The nanobody covers a patch of strands and loops near the start of its target, a DUF3892 domain-containing protein from the TACK group of archaea. Two tryptophans lie there among aliphatic and polar side chains.

Target sequence: MGKWADYLISAVKYDTKNRIIQVRQHQDFGEKIDEGEIIDRDTLTSNLKHGKTYMTVFSSNNNWKPGDYVRIVKMSGSYSIRTDSNKVEHDNLKFVLELE

Starting nanobody: EVQLVESGGGLVQAGGSLRLSCAASGRTSSIGMMGWFRQAPGKERTFVARIIWSDGSTYYADSVKGRFTISRDNAKNTVYLQMNSLKPEDTAIYYCAALSIFSGGDLRTYWGQGTQVTVSS

This is the structural model for those sequences.
């Protein structure tokens, strides 16, 4: 079954060090996209490392819009999760709705 | 509801070109992006290309980069797939798809009925 990505991310929560700690993901089954669930950073990281694809969606002017694919960028002893190809710690998830 | 109707499929010789069209109707204001998928005989439906409705940015599967071009006509709510340098492995049913995003955060994919593309050697 064709799908846009394995998952879509509609919301994100950051800790005080601007690390992603939780996301709301929606599984794309091709014919249906589910209602979504909250997962933690470890689950998101494991899915990305195992080749699962993620795409963001965000709200603009009371309309939801598709965003970009999510990637993991490995560094010495660490990693970051971001939506663009830039080699920068900052990501583009600023537009994704933040969880309370 | 969103309805999608594909057209432009047919039989073409290898190296040839075809242009597919997909017209959207119904609740089209909810469409965030449109795209094309294909299903070869005995295979799963796979992603080909998509275009984001608001800014026109595109993304292509590696197997079609440089040969296929997705485009849109916002006034007609229509997306196109220009397929050049066609190969026998491009033979498939091509499906138009739209990702709609509704108030309340609901996400839905709508599918067309598909159009057959056959590339002969």
């Amino acid at each position: 079954m064709g799908k846009w990505a394995d998952y879509l991310i509609s919301a994100v929560k950051y800790d005080t060090k601007n690390r992603i700690i939780q996301v709301r993901q929606h599984q794309d089954f091709g014919e249906k996209i589910d209602e979504g669930e909250i997962i933690d950073r470890d689950t998101l990281t494991s899915n990305l490392k195992h080749g699962k694809t993620y795409m963001t969606v965000f709200s603009s002017n009371n309309n939801w819009k598709p965003g970009d694919y999510v990637r993991i960028v490995k560094m010495s002893g660490s990693y970051s999760i971001r939506t663009d190809s830039n080699k920068v710690e900052h990501d583009n998830l600023k537009f994704v709705l933040e969880l309370e | 509801e969103v309805q999608l109707v594909e057209s432009g499929g047919g039989l073409v010789q290898a190296g040839g070109s075809l242009r597919l069209s997909c017209a959207a109707s119904g609740r089209t204001s909810s469409i965030g992006m449109m795209g094309w998928f294909r299903q070869a005989p005995g295979k799963e439906r796979t992603f080909v290309a998509r275009i984001i409705w608001s800014d026109g940015s595109t993304y292509y599967a590696d197997s079609v980069k440089g040969r296929f071009t997705i485009s849109r006509d916002n006034a007609k709510n229509t997306v196109y797939l220009q397929m050049n340098s066609l190969k026998p492995e491009d033979t498939a049913i091509y499906y138009c798809a739209a990702l709609s995003i509704f108030s309340g955060g609901d996400l839905r994919t709508y599918w067309g009925q598909g159009t057959q593309v056959t590339v002969s050697s």

Numbering runs sequentially along each chain, without an antibody scheme. Every structure and binding verdict here comes from computation, not experiment.

At the outset, the nanobody's Met33, Phe37, Arg50, Ala97, Leu99 and Thr109 surround the target's Trp4. CDR3 also reaches the target's strands, while the framework meets its N-terminus. Each candidate makes substitutions in the current lead, initially this starting design.

## Position 35

Gly35 of CDR1 only grazes the target's Trp4. What does G35P do?

It is predicted to weaken binding, and no reliable pose emerges. Proline restricts the backbone and removes an amide hydrogen, which may disturb the strand beneath the binding surface.

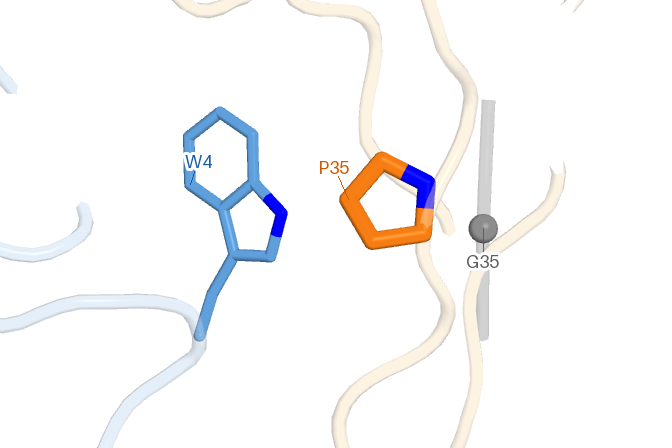
G35P beside the target's Trp4, with the old side chain gray, the new one orange and target residues blue. Each close-up shows one of several predicted models, with close polar atoms joined by dashes; the text follows the consensus of the predictions, so the two can differ.

## Position 101

Ile101 of CDR3 rests against the target's Trp64 and Lys65. How does I101M compare?

This candidate is predicted to bind more tightly and becomes the current lead. Met101 keeps both partners and adds the target's Val57, probably because an unbranched, flexible chain reaches farther. Elsewhere, Leu99 gains the target's Leu8, while Trp111 stops packing against its Gly30.

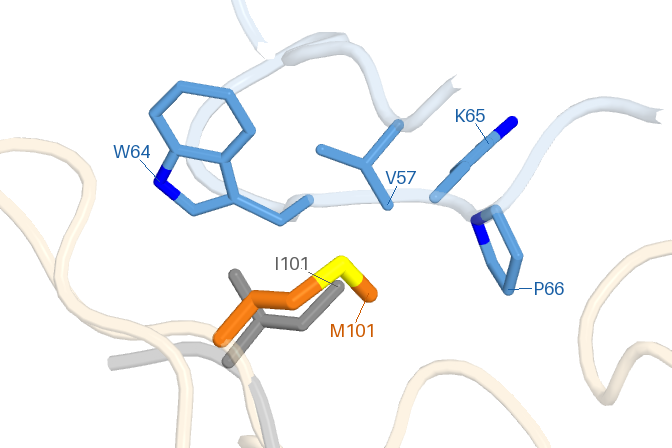
I101M with the target's Val57, Trp64, Lys65 and Pro66.

## Position 105

Gly105 of CDR3 brushes the target's His26. What follows from G105K?

The substitution is predicted to improve binding and is carried forward. Lys105 lies against the target's Arg24. Both are positively charged, so any benefit presumably comes from packing by lysine's hydrocarbon stem or from a change in loop shape.

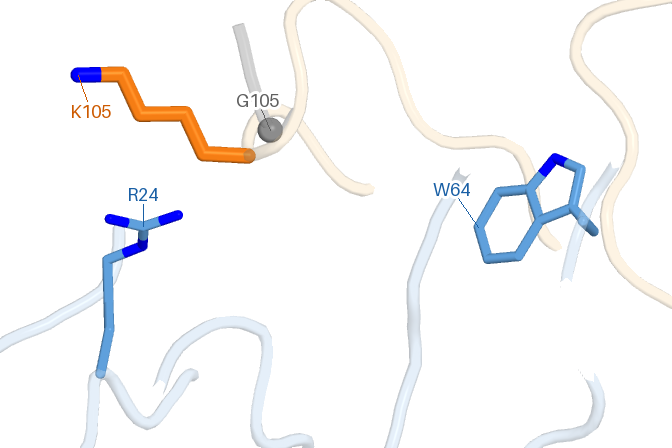
G105K with the target's Arg24 and Trp64.

## Position 99

Leu99 of CDR3 touches the target's Trp4 and Leu8. How does the aromatic substitution L99F fare?

It is a far poorer predicted binder, with no dependable pose. A broad, rigid ring may not fit the space that leucine fills beside Trp4.

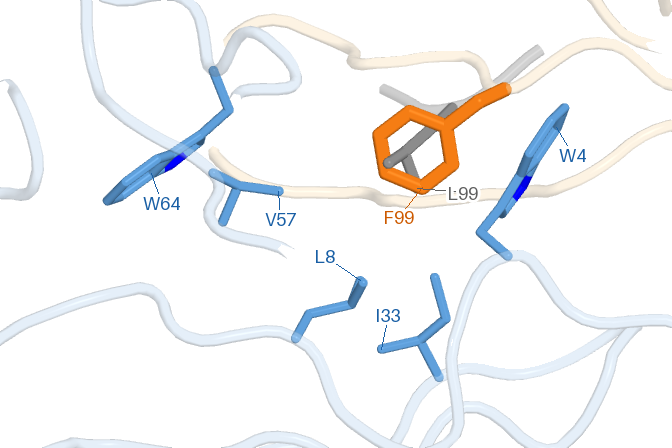
L99F among the target's Trp4, Leu8, Ile33, Val57 and Trp64.

## Positions 100, 101 and 105

In CDR3, Ser100 skims the target's Trp64, Met101 packs against it, and Lys105 meets the target's Arg24. What happens with S100G, M101W and K105G together?

The trio is predicted to impair binding. Trp101 spreads across the target's Ser10, Val57, Phe58, Ser59 and Trp64, while Gly100 still skims Trp64 and Gly105 has no lasting contact. Broader contact evidently guarantees nothing, though no single substitution can be blamed.

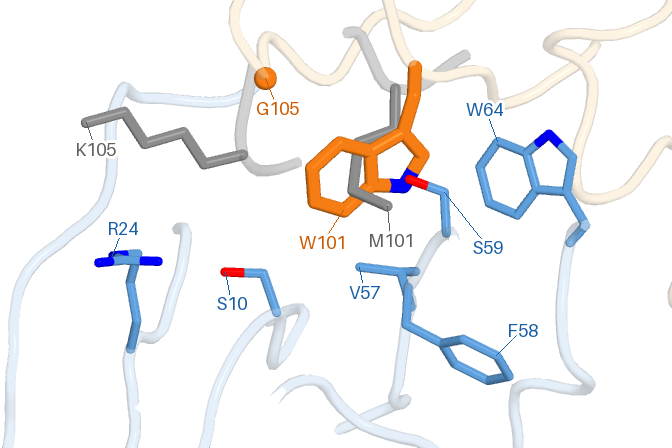
M101W and K105G with the target's Ser10, Arg24, Val57, Phe58, Ser59 and Trp64.

## A charge at position 99

The current lead still has Leu99 against the target's Trp4 and Leu8. What does L99R bring?

The candidate is predicted to bind far more weakly and cannot be placed with confidence. Burying a long, charged side chain among largely nonpolar neighbors is probably costly.

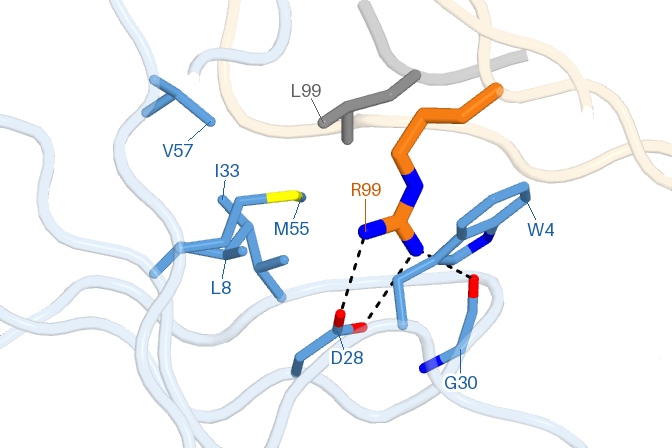
L99R with the target's Trp4, Leu8, Asp28, Gly30, Ile33, Met55 and Val57.

## Position 100

Ser100 makes only glancing contact with the target's Trp64. What is the effect of S100L alone?

It is predicted to weaken binding sharply. Leu100 finds no steady partner, Leu99 and Leu107 both lose the target's Leu8, and Leu107 also loses its Val57. Framework residues Arg45 and Trp111 gain packing on the target's Gly2. The added bulk may shift CDR3 away from the strands.

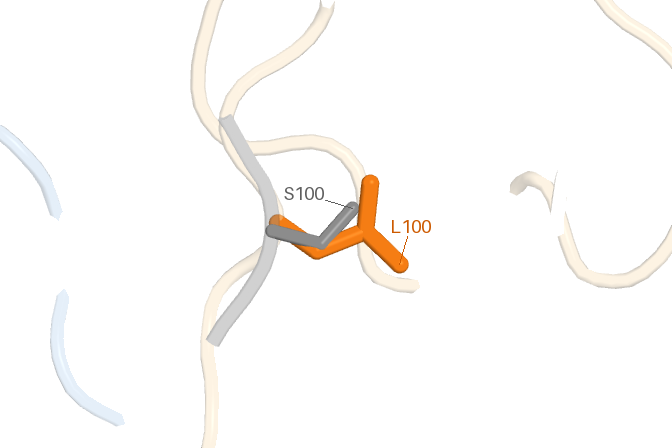
S100L, with the old binder laid onto the new pose and no target residue near enough to draw.

## Position 31

Ile31 of CDR1 scarcely reaches the target's Trp64. Does I31S make a difference?

The result is a much poorer predicted binder, lacking a trustworthy pose. So faint a contact does not explain this; isoleucine may instead support the nanobody's own loops.

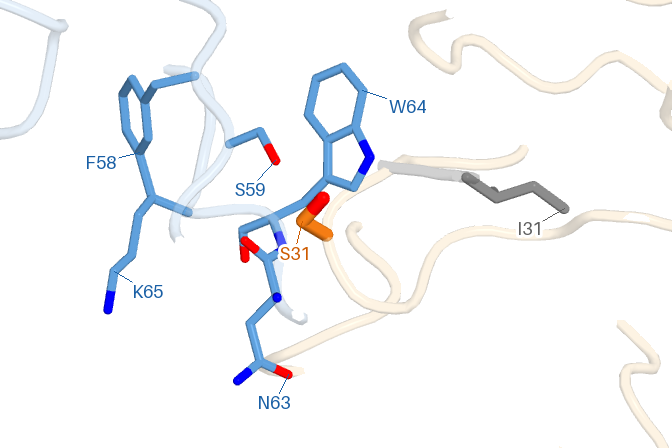
I31S, laid onto the earlier design's pose, near the target's Phe58, Ser59, Asn63, Trp64 and Lys65.

## Positions 31, 32 and 99

The nanobody's Ile31 and Gly32 both graze the target's Trp64, while Leu99 packs against its Trp4 and Leu8. How do I31S, G32S and L99F behave in combination?

They are predicted to impair binding severely, and the pose is uncertain. I31S and L99F each do this alone, so little can be learned about G32S.

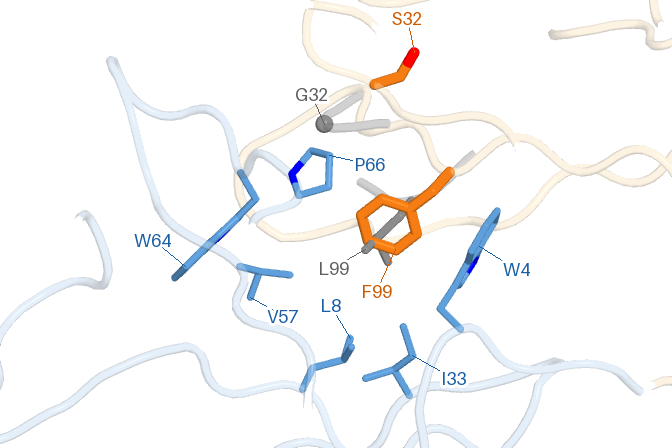
L99F and G32S with the target's Trp4, Leu8, Ile33, Val57, Trp64 and Pro66.

## Position 32

Gly32 of CDR1 sits at the fringe of the target's Trp64. What comes of G32F?

This candidate is predicted to bind more weakly, although Phe32 packs against the target's Val57 and Trp64. The new contacts do not explain the loss. Perhaps the loop needs glycine's small size or backbone freedom.

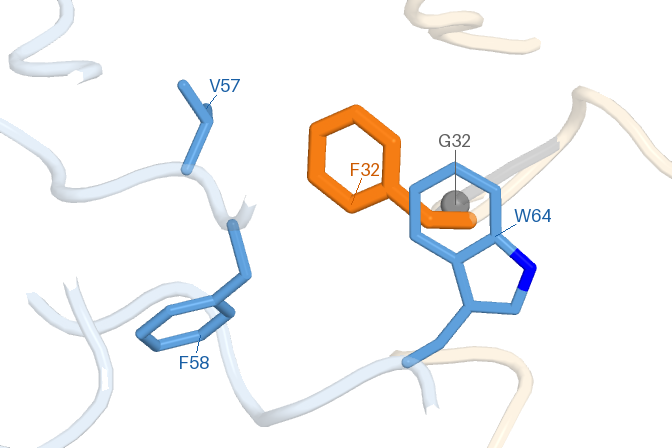
G32F with the target's Val57, Phe58 and Trp64.

## Positions 34, 105 and 107

Met34 of CDR1 barely meets the target's Trp4. In CDR3, Lys105 lies against the target's Arg24, and Leu107 against its Leu8, His26, Ile33 and Val57. Where do M34V, K105G and L107F take the design?

Together they are predicted to strengthen binding greatly, and this becomes the current lead. Phe107 keeps leucine's partners and adds the target's Ser10 and Trp64, while Val34 and Gly105 make only faint contact. Met101 gains the target's Pro66, Arg45 and Trp111 pack against its Gly2, and Leu99 loses its Leu8. A ring filling out the hydrophobic strand surface is a plausible explanation, but L107F is never tested alone.

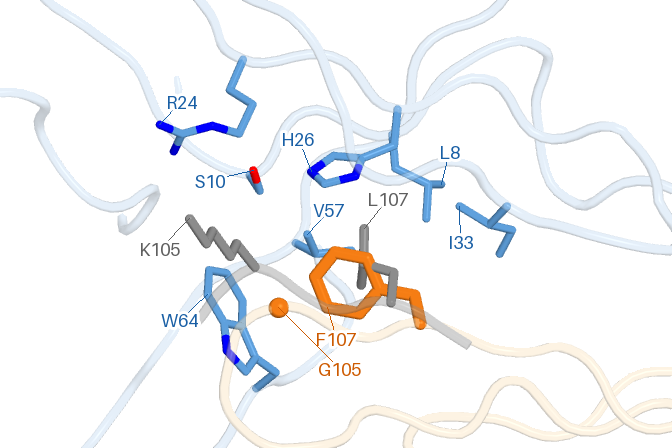
L107F and K105G with the target's Leu8, Ser10, Arg24, His26, Ile33, Val57 and Trp64.

## Positions 50, 54 and 105

In CDR2, Arg50 now only brushes the target's Trp4 and Gly67, and Ser54 its Lys65. Gly105 of CDR3 skims the target's His26 and Trp64. What do R50F, S54Y and G105S change?

The set yields a poorer predicted binder. Phe50 packs against the target's Trp4, Met55 and Tyr69, and Tyr54 against its Phe58 and Lys65. Ser105 hydrogen-bonds to the target's Arg24 and Tyr59 to its Asp68, but Trp111 loses its hydrogen bond to the target's Gly30 backbone. The gains may come at the expense of the framework's fit, though the individual effects cannot be separated.

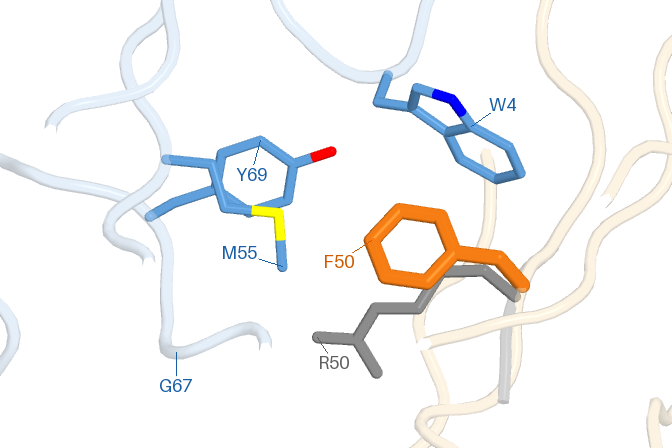
R50F with the target's Trp4, Met55, Gly67 and Tyr69.

## Position 54

Ser54 of CDR2 lightly touches the target's Lys65. What does a negative charge, through S54D, do here?

Predicted binding stays about the same, and the current lead is retained. Asp54 forms a salt bridge with Lys65, but such a pair may earn little more than it costs to draw both charges away from water.

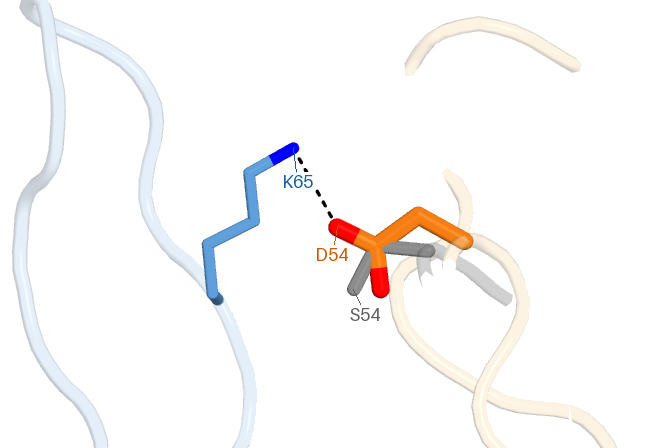
S54D beside the target's Lys65.

## Alanine at position 100

In the current lead, Ser100 has no persistent contact with the target. Does S100A matter?

Predicted binding is essentially unchanged, so serine stays. Ala100 finds no steady partner either. Set beside the leucine result in an earlier lead, this suggests that small size matters more than the hydroxyl.

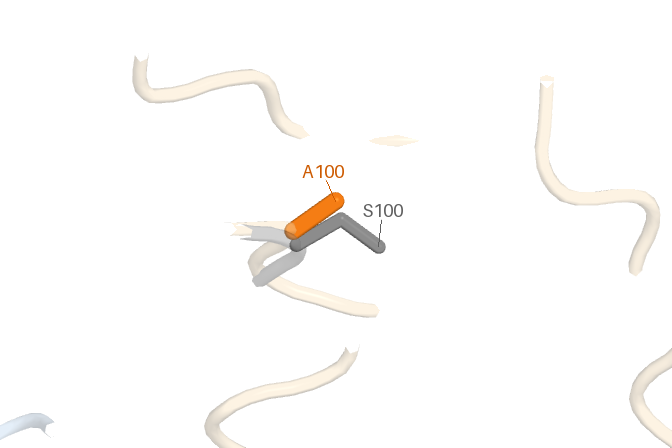
S100A, with no target residue close enough to draw.

## Positions 59, 99 and 105

Tyr59 of CDR2 rests on the target's Tyr69. In CDR3, Leu99 packs against the target's Trp4, and Gly105 grazes its His26 and Trp64. How does a candidate with Y59K, L99K and G105S perform?

It is predicted to bind much more weakly, and no credible pose is found. Lys99 may share arginine's difficulty beside Trp4, although either of the other substitutions could contribute.

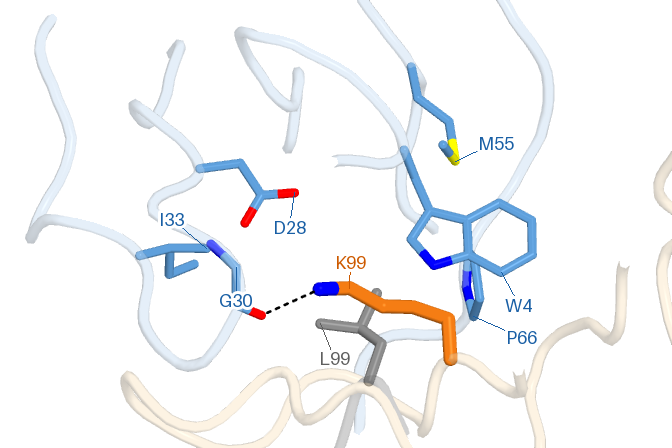
L99K with the target's Trp4, Asp28, Gly30, Ile33, Met55 and Pro66.

## Positions 32, 99 and 102

Gly32 of CDR1 now just reaches the target's Pro66. In CDR3, Leu99 lies against the target's Trp4, and Phe102 brushes its Trp64. What results from G32L, L99V and F102L?

These substitutions are predicted to impair binding heavily, leaving the pose unresolved. Leucine may crowd CDR1, and valine may be too short to pack well against Trp4, but neither idea is tested separately.

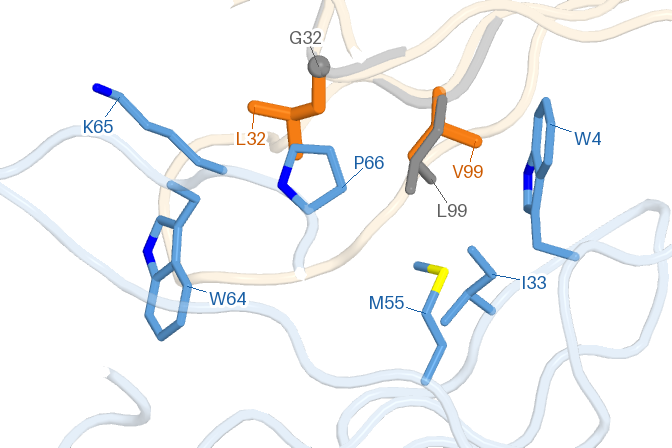
L99V and G32L, laid onto the earlier design's pose, with the target's Trp4, Ile33, Met55, Trp64, Lys65 and Pro66.

## What the predictions favor

The best design carries M34V, I101M and L107F, with position 105 back at glycine. It is predicted to bind far more tightly than the starting nanobody, with a confidently modelled interface.

Final nanobody: EVQLVESGGGLVQAGGSLRLSCAASGRTSSIGMVGWFRQAPGKERTFVARIIWSDGSTYYADSVKGRFTISRDNAKNTVYLQMNSLKPEDTAIYYCAALSMFSGGDFRTYWGQGTQVTVSS

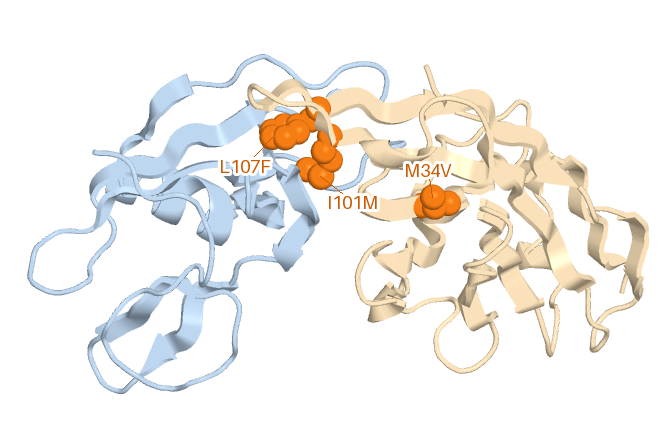
The whole final complex, with the target pale blue, the binder pale orange and side chains that differ from the start as orange spheres.

The predictions favor a close, mostly nonpolar enclosure for the target's Trp4, built from the nanobody's Met33, Phe37, Ala97, Leu99 and Thr109, which also supplies a hydrogen bond. Leucine is preferred at 99, where every candidate with a replacement is a far poorer predicted binder.

Across the target's Val57 and Trp64, they favor flexible methionine at 101 and, with less direct evidence, phenylalanine at 107, which also covers the target's Leu8 and Ile33. At the edges, the binder's Ile52 and Tyr59 rest on the target's Pro66 and Tyr69. Framework residues Glu44 and Arg45 hydrogen-bond to the target's N-terminal backbone, and Trp111 to its Gly30.

The predictions also favor keeping the binder's Ile31, Gly32, Gly35 and a small residue at 100, despite their scant contact. They argue against charge or extra bulk at 99, and against assuming that an added aromatic contact or salt bridge will tighten binding.